Designing a minibinder against a Fur family regulator

Pairing with an exposed β-strand poses a particular chemical problem. Backbone hydrogen bonds can align two chains, but water makes good hydrogen bonds too, so the side chains must also suit their surroundings. Here the target is a Fur family transcriptional regulator, and the site is a strand bordered by a mix of oily, aromatic and charged residues.

The target sequence is MTSLEASTRIRDAGLRVTAPRVAAIEALIDHSHATADEVFTRVAARLPGTSLQATYGVLAALTGIGILRRIEPAGSPARYELRTGDNHHHVVCSICGAIADVDCVVGEAPCLAPSSTSGYMVTTAEVTFWGLCPECRASELDGAAGAAEPSDPELSLSSISISKESHD

The starting minibinder is QERRRFTVEPGWVRYTLTEPRDPGGDVTKVEVRLRFPRDDPVSAPFIRELRRRAERIARRALRAFRARQ

Here is the predicted structure of the unmutated complex.
């Protein structure tokens, strides 16, 4: 997506084209899977009057109209991406938190859309994998003579937590 | 040992499956989020069905990912 295309998409979705909205899209062209803090840093470098609070508002607006997708891996900060409208998933590095896209290929599990669940409406299935990015894998191999404890958060076996949705 | 976690979030359920590291593989954990309309009543039978579905997806996804490596 180019800056000219970004302005057009914002306008066509019924939002005013503003410098912060364009700058946020440009930041995400250069840095896929950015956190709000990372977007803010890049926008503020171009527009010094920008605040983090304003950046959250920009990201929320662009996500709400479908220009951005918000990704919420457990135990990791939310990320934003420009790649929308396809059925793709993500892999997160257990050590450094880096994220990569995993394309849905024809197959059973990663491409299954839960369109029917005994009459209940399920609209989206998101799958996230955790593994090692190439850089952290290389570091693990170099440090094989040392400690090899995983840095991934521990999980309780058979734990179940139910959280009621709350309104702001 | 295999570890499992299931939680309910606003408009989503989350199921996490962590398995022992495969010596030849890099992936040890998969998480499945299933979105449902936020205004639907949330009943125990509905949540149990979502958990079963999420678990099935997670196990198939992990197997498929490992088979592709």
């Amino acid at each position: 997506m180019t800056s000219l295309e970004a302005s057009t998409r914002i306008r066509d979705a019924g939002l005013r084209v503003t410098a912060p909205r364009v700058a946020a899209i440009e930041a995400l062209i250069d840095h896929s899977h950015a956190t709000a803090d990372e977007v803010f840093t890049r926008v503020a470098a171009r527009l010094p009057g920008t605040s983090l609070q304003a950046t959250y508002g920009v990201l929320a607006a662009l996500t709400g109209i479908g220009i951005l997708r918000r990704i919420e891996p457990a135990g990791s900060p939310a990320r934003y991406e420009l790649r929308t409208g396809d059925n793709h998933h993500h892999v997160v590095c257990s050590i450094c938190g880096a994220i990569a896209d995993v394309d849905c290929v024809v197959g059973e599990a990663p491409c299954l859309a839960p369109s029917s669940t005994s009459g209940y409406m399920v609209t989206t299935a998101e799958v996230t994998f955790w593994g090692l990015c190439p850089e952290c894998r290389a570091s693990e191999l170099d440090g094989a003579a040392g400690a090899a404890e995983p840095s991934d958060p521990e999980l309780s076996l058979s734990s179940i937590s139910i959280s009621k949705e709350s309104h702001d | 040992q295999e570890r499992r976690r299931f939680t309910v979030e606003p408009g989503w359920v989350r199921y996490t499956l962590t398995e022992p590291r495969d010596p030849g593989g890099d992936v040890t954990k998969v998480e499945v989020r299933l979105r449902f309309p936020r205004d639907d009543p949330v009943s125990a039978p509905f949540i149990r069905e979502l958990r079963r579905r999420a678990e099935r997806i997670a196990r198939r996804a992990l197997r498929a990912f490992r088979a592709r490596q």

The binder's third strand runs along the target from T123 to W130, while its helix lies against Y120, V102 and F129. Every target residue named here is numbered 70 or higher, so lower numbers belong to the binder. All structures and outcomes are computed, with a model's assessment of the interface standing in for an experiment. Each variant is built on, and compared with, the current lead, initially the starting design.

The first variant makes K29R and R33L in the third strand, and predicted affinity holds about level. Arginine keeps lysine's backbone bonding and side-chain contact with target W130. Leucine gives up a salt bridge to E126 and contact with E72 but retains the backbone bond, suggesting that this charge pair is dispensable.

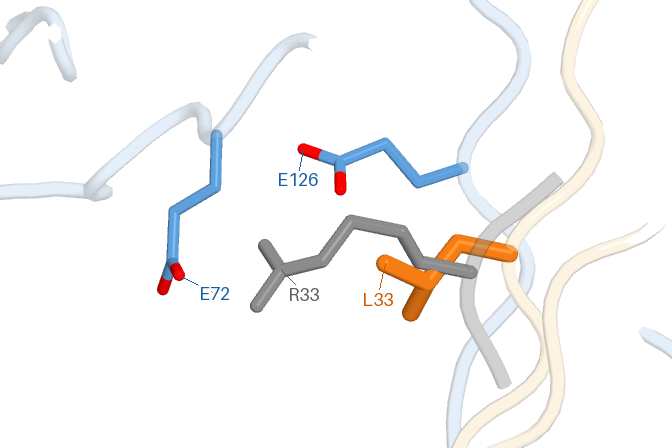
R33L beside target E72 and E126, with the old side chain gray, the new one orange and target residues blue, as in the other close-ups. Here and below, any dashes link polar atoms that lie close in one sampled model; the text follows the consensus of the predictions, so the two can differ.

D26Q, in the loop before that strand, comes with K29T, and the pair scores about the same as the lead. Glutamine trades a salt bridge with target R137 for a backbone hydrogen bond to L132. Threonine still rests on W130, so position 29 seems able to manage without a positive charge.

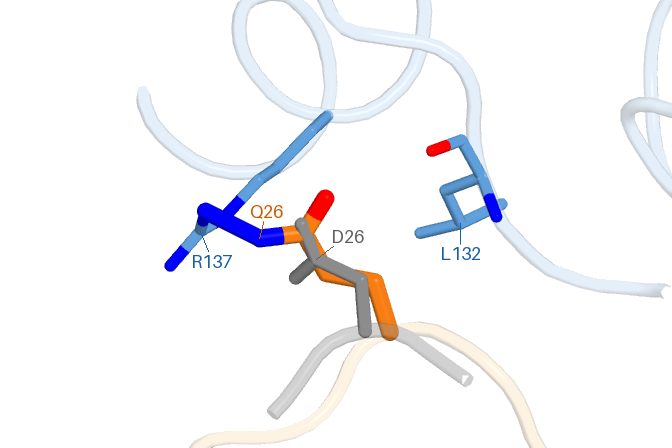
D26Q with target L132 and R137.

With D26T and T28W, predicted affinity rises. T26 leaves R137 and bonds to the backbone of L132, while the broad tryptophan ring at strand position 28 covers target S94, G131 and L132. Glutamine made the same L132 bond without a gain, which hints that the added packing helps, though the binder also shifts and neither substitution is tested alone. This becomes the current lead.

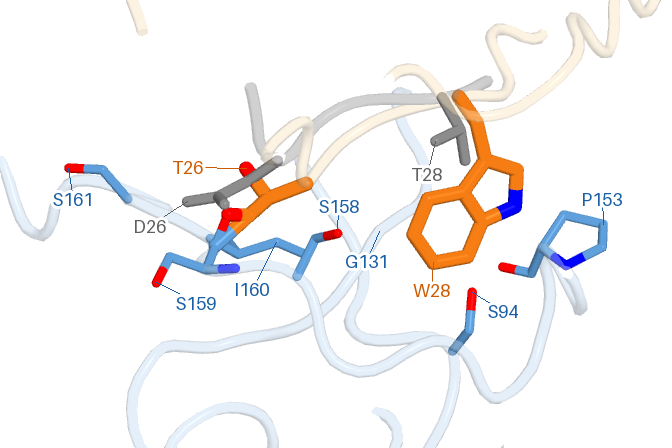
D26T and T28W near target S94, G131 and the stretch from S158 to S161.

K29R and R33L return on this background and make little difference in silico. R29 again keeps the W130 contacts, and L33 again loses the E126 salt bridge. This time the binder's R35 pairs with E126, perhaps compensating. The lead is unchanged.

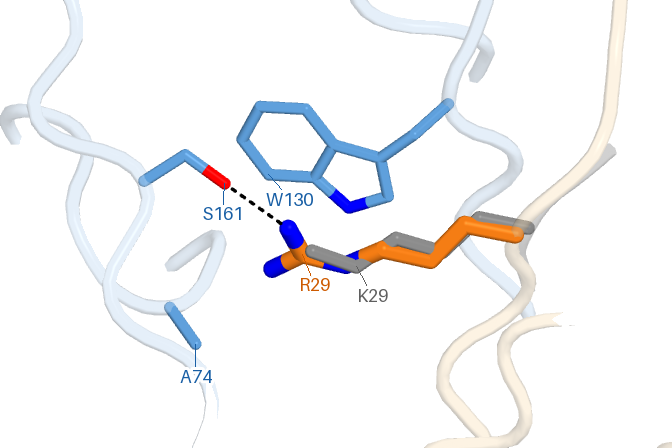
K29R with target A74, W130 and S161.

Combining L34D and R35L makes the design far less likely to bind, by the model, which cannot place it reliably. In the lead, L34 nestles against target V122 and A125, and R35 pairs with the backbone at T123 and T124. Forcing a carboxylate into leucine's nonpolar niche is a plausible cause, although losing the arginine may contribute.

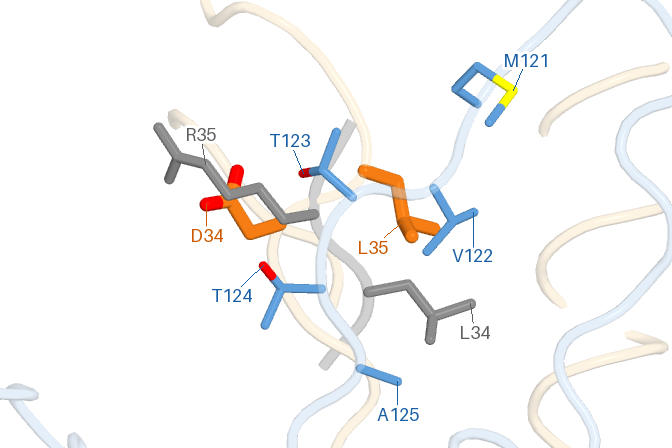
L34D and R35L, laid onto the earlier design's pose, near target M121 through A125.

The loop substitutions R21L and G25P are predicted to diminish binding. Leucine removes a positive charge from near target R137 but finds no lasting partner, and proline only grazes the target's tail. Backbone bonds from T26 to L132 and W28 to W130 disappear, as does V27's contact with F129. A rigid proline in place of flexible glycine may distort the approach to the strand.

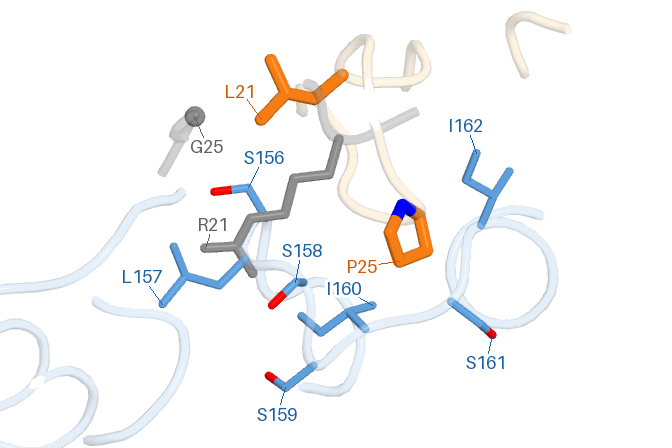
R21L and G25P with target residues S156 through I162.

Next come V30Q and V32Y in the middle of the strand, and predicted affinity falls sharply, leaving no trustworthy pose. V30 had rested on target F129, with V32 lightly touching E126 and V127. Valine is compact and favors strands, so a polar amide or a bulky ring may fit poorly on this face.

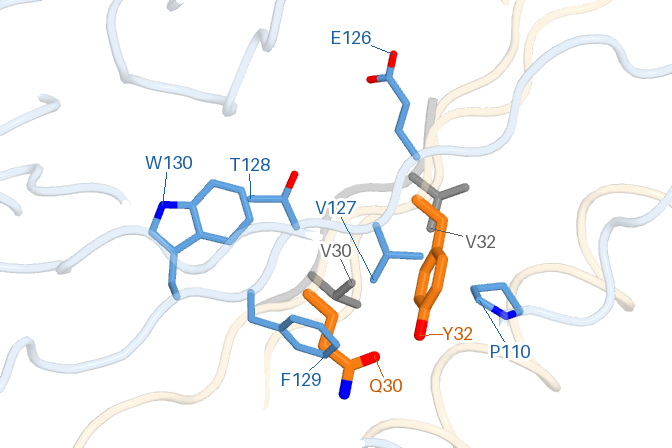
V30Q and V32Y near target P110 and E126 through W130.

R33K with L50K scores far below the lead, again without a reliable placement. Lysine preserves the charge that faced target E126, and even leucine was tolerated there. Suspicion therefore falls on helix position 50, where leucine only brushes target V122 but may help hold the binder's own core together.

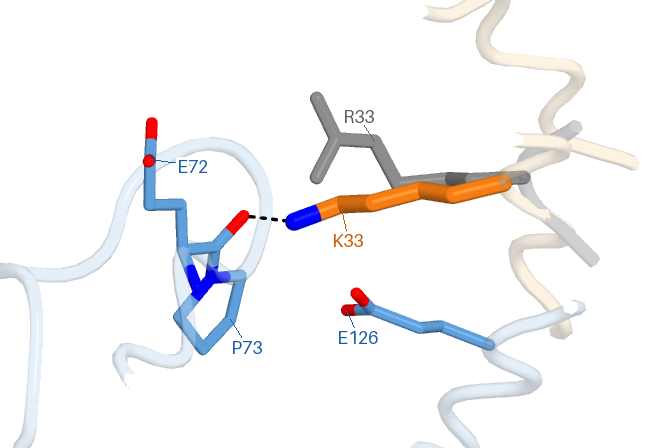
R33K with target E72, P73 and E126.

For R35Q and L62M, predicted affinity is essentially unchanged. Glutamine keeps the strand pairing and adds hydrogen bonds to target T123 and T124, while methionine loses the helix leucine's faint contact with F129. The binder shifts and its backbone bonds from T26 and W28 are lost, possibly cancelling any benefit.

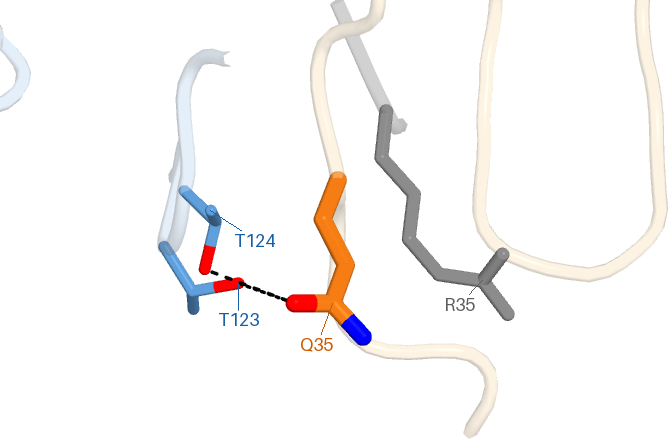
R35Q with target T123 and T124.

R33L, now paired with the helix substitution A61H, outperforms the lead in silico. Alanine touched only target F129, whereas histidine also reaches V106 and V127 and hydrogen-bonds to H89. Its ring offers both a flat packing surface and polar nitrogens, a good match for this mixed patch. L33 lies against E126, and R35 gains a salt bridge to E72. Since earlier variants containing R33L were neutral, histidine is the likelier source of the gain. Both are carried forward.

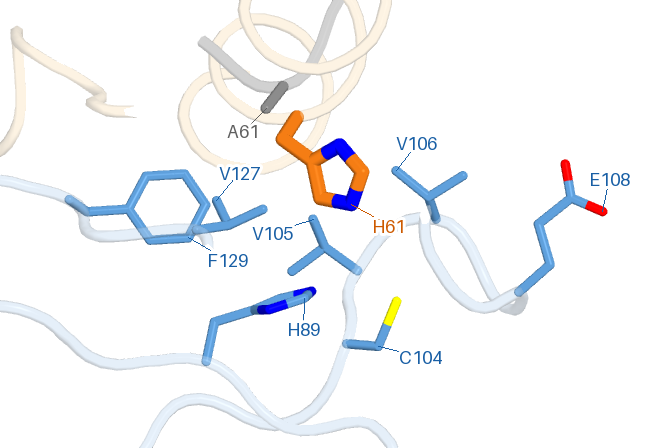
A61H among target H89, V106, V127, F129 and their neighbors.

Introducing L34P and L62N causes a steep fall in predicted affinity, and the model finds no dependable complex. Proline removes the leucine that sat on target V122 and A125, and its ring and missing backbone NH suit a strand poorly. Asparagine at 62, where leucine just reached F129, could also weaken the helix.

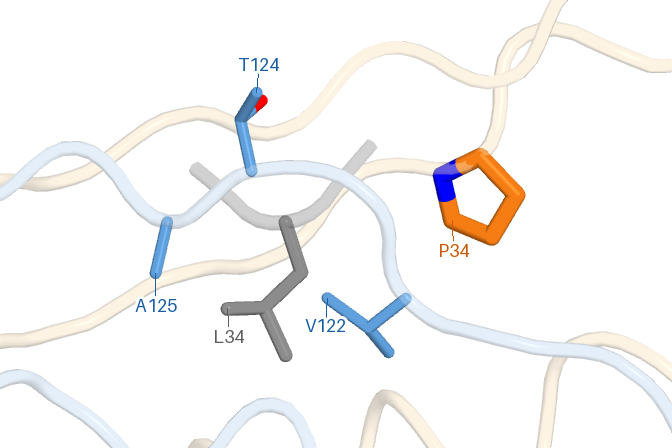
L34P, laid onto the earlier design's pose, with target V122, T124 and A125.

I57Y and H61F, both on the helix, score below the lead. Tyrosine keeps isoleucine's contact with target P110 and adds a hydrogen bond to the C111 backbone. Phenylalanine covers much the same patch as histidine but cannot hydrogen-bond to H89. That loss may matter, or two large rings may crowd the site.

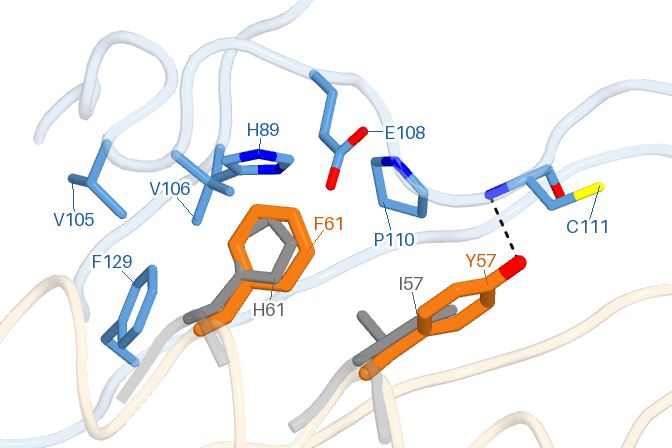
I57Y and H61F near target H89, V106, P110, C111 and F129.

A variant carrying K29F and R53K underperforms by a wide margin in silico. F29 keeps the W130 contacts and reaches target P153, and K53 on the helix bonds to the A113 backbone, where arginine had only skimmed the surface. E31 stops packing against W130 and L33 against E126, but these modest changes do not explain so large a drop.

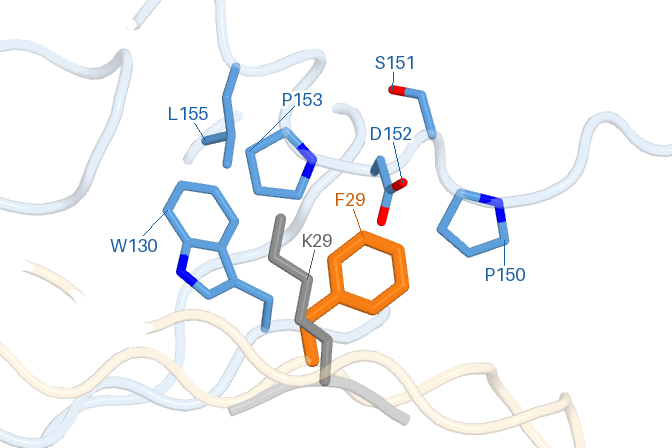
K29F with target W130 and nearby tail residues, including P153.

When K29R is joined by D40T, predicted affinity falls. R29 preserves the W130 contacts, and loop position 40 has no lasting partner before or after, though L33 loses its packing on E126. Because K29R appeared in neutral variants, an indirect effect of D40T on the loop is possible, but the contacts leave this unresolved.

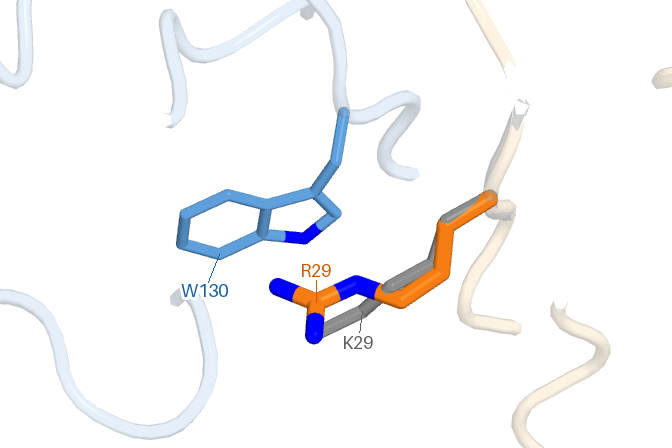
K29R beside target W130, with the old binder laid onto the new pose.

G24E plus V27Y leaves the design less likely to bind, by the model. Valine had leaned on target F129 and glycine had grazed R137, but neither replacement holds a steady contact. The salt bridge from R21 to E140 and the bond from T26 to L132 also go. This loop seems sensitive to larger side chains or the loss of a glycine.

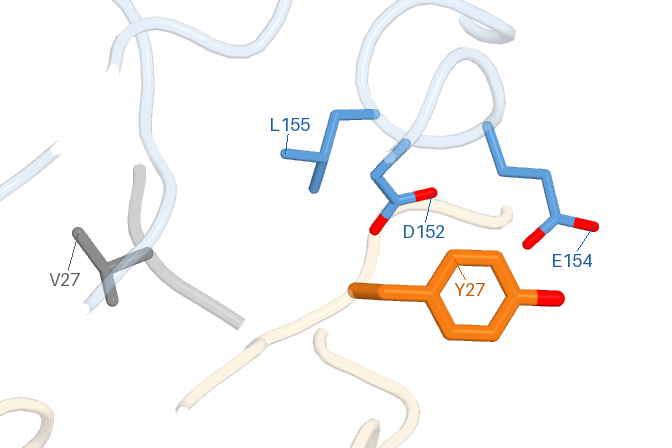
V27Y near target D152, E154 and L155, with the old binder laid onto the new pose.

W12R, in the second strand, and W28D are together predicted to boost binding. W12 had no steady contact left in the lead, whereas arginine forms a salt bridge with target E72. Aspartate gives up the packing on G131 and L132 yet keeps the backbone bond to W130, so the ring at 28 is not essential here. The new charge pair is an appealing explanation, though it is not isolated. This is the new lead.

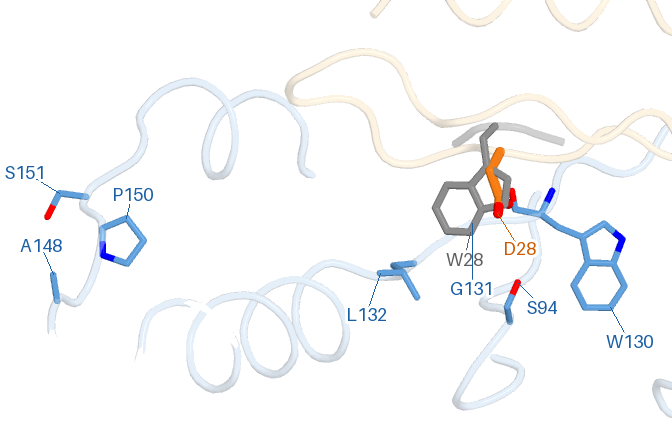
W28D near target S94, W130, G131 and L132.

With H61I and F65Y on the helix, the design scores roughly level with the lead. Isoleucine loses the H89 hydrogen bond but still packs against target V106, V127 and F129, and tyrosine keeps phenylalanine's place on V102 and F129. The H89 bond thus looks optional, so its absence alone is an unconvincing account of the H61F variant's decline.

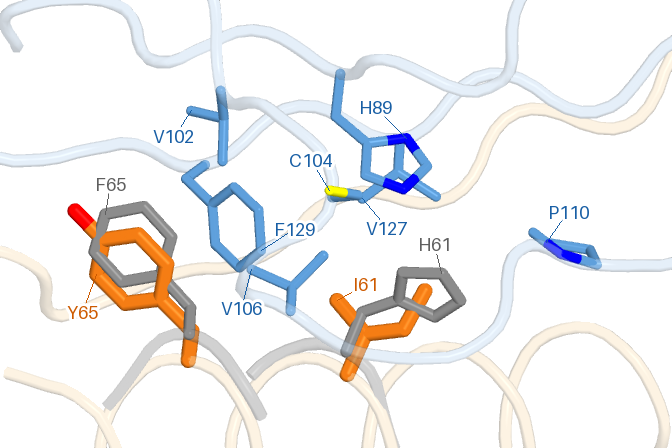
H61I and F65Y with target H89, V102, V106, V127 and F129.

L33R and R35K together score far below the lead. R33 regains its E126 salt bridge and bonds to the backbone of target E72. Lysine at 35 still pairs with E126, but loses arginine's salt bridge to E72 and hydrogen bond to T124. R14 and E31 lose hydrogen bonds too. Earlier leads carried R33 and glutamine was tolerated at 35, so the cost may lie in disturbing this particular polar network.

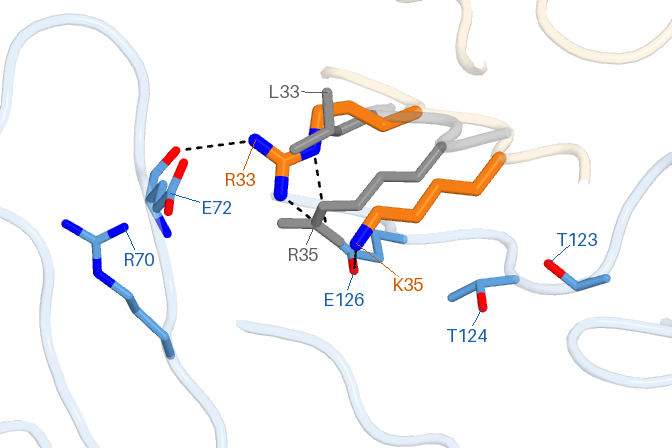
L33R and R35K with target R70, E72, T123, T124 and E126.

The helix substitutions L50P and R53I leave predicted affinity about where it was. Proline touches target Y120, isoleucine settles on T117, and the binder's F36 gains contact with Y120 and V122. Proline usually strains a helix, so its tolerance here, unlike the variant with lysine, may reflect a preference for an uncharged residue at 50. The lead stands.

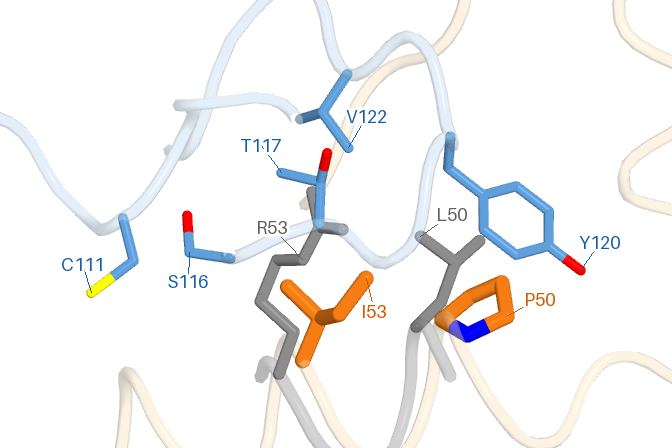
L50P and R53I with target C111, S116, T117, Y120 and V122.

The best design overall is the lead that gained W12R and W28D. It scores far above the start, with a confidently modelled interface, and its net changes are W12R, D26T, T28D, R33L and A61H.

Its sequence is QERRRFTVEPGRVRYTLTEPRDPGGTVDKVEVLLRFPRDDPVSAPFIRELRRRAERIARRHLRAFRARQ

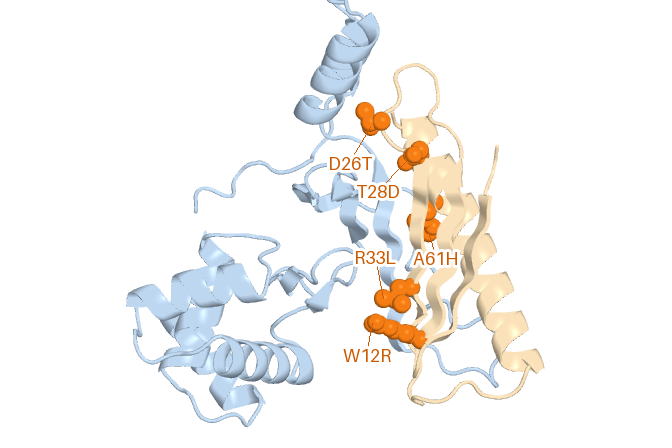
The final complex, with the target pale blue, the binder pale orange and side chains that differ from the start shown as orange spheres.

The predictions favor a binder whose strand, from position 28 to 35, pairs with the target's backbone from W130 to T123, extended by a bond from loop position 26 to L132. Its nonpolar contacts come from compact hydrophobic residues, with V27 and V30 on F129 and L34 on V122 and A125. On the helix, the model favors a medium-sized side chain at 61, histidine or isoleucine, against V106, V127 and F129, and an aromatic ring at 65 over V102 and F129.

Around the acidic E72 and E126, the favored arrangement has arginines at 12 and 35 and leucine at 33, supported by hydrogen bonds from R14 and E31. Positions 26 and 28 accept varied side chains while their backbone bonds remain.

Because substitutions came in pairs, the warnings are inferences. The predictions argue against charge or proline at 34, polar or bulky replacements for the valines at 30 and 32, lysine at 50, large rings at both 57 and 61, swapping L33 and R35 for arginine and lysine together, and stiffening or crowding the loop that leads into the paired strand.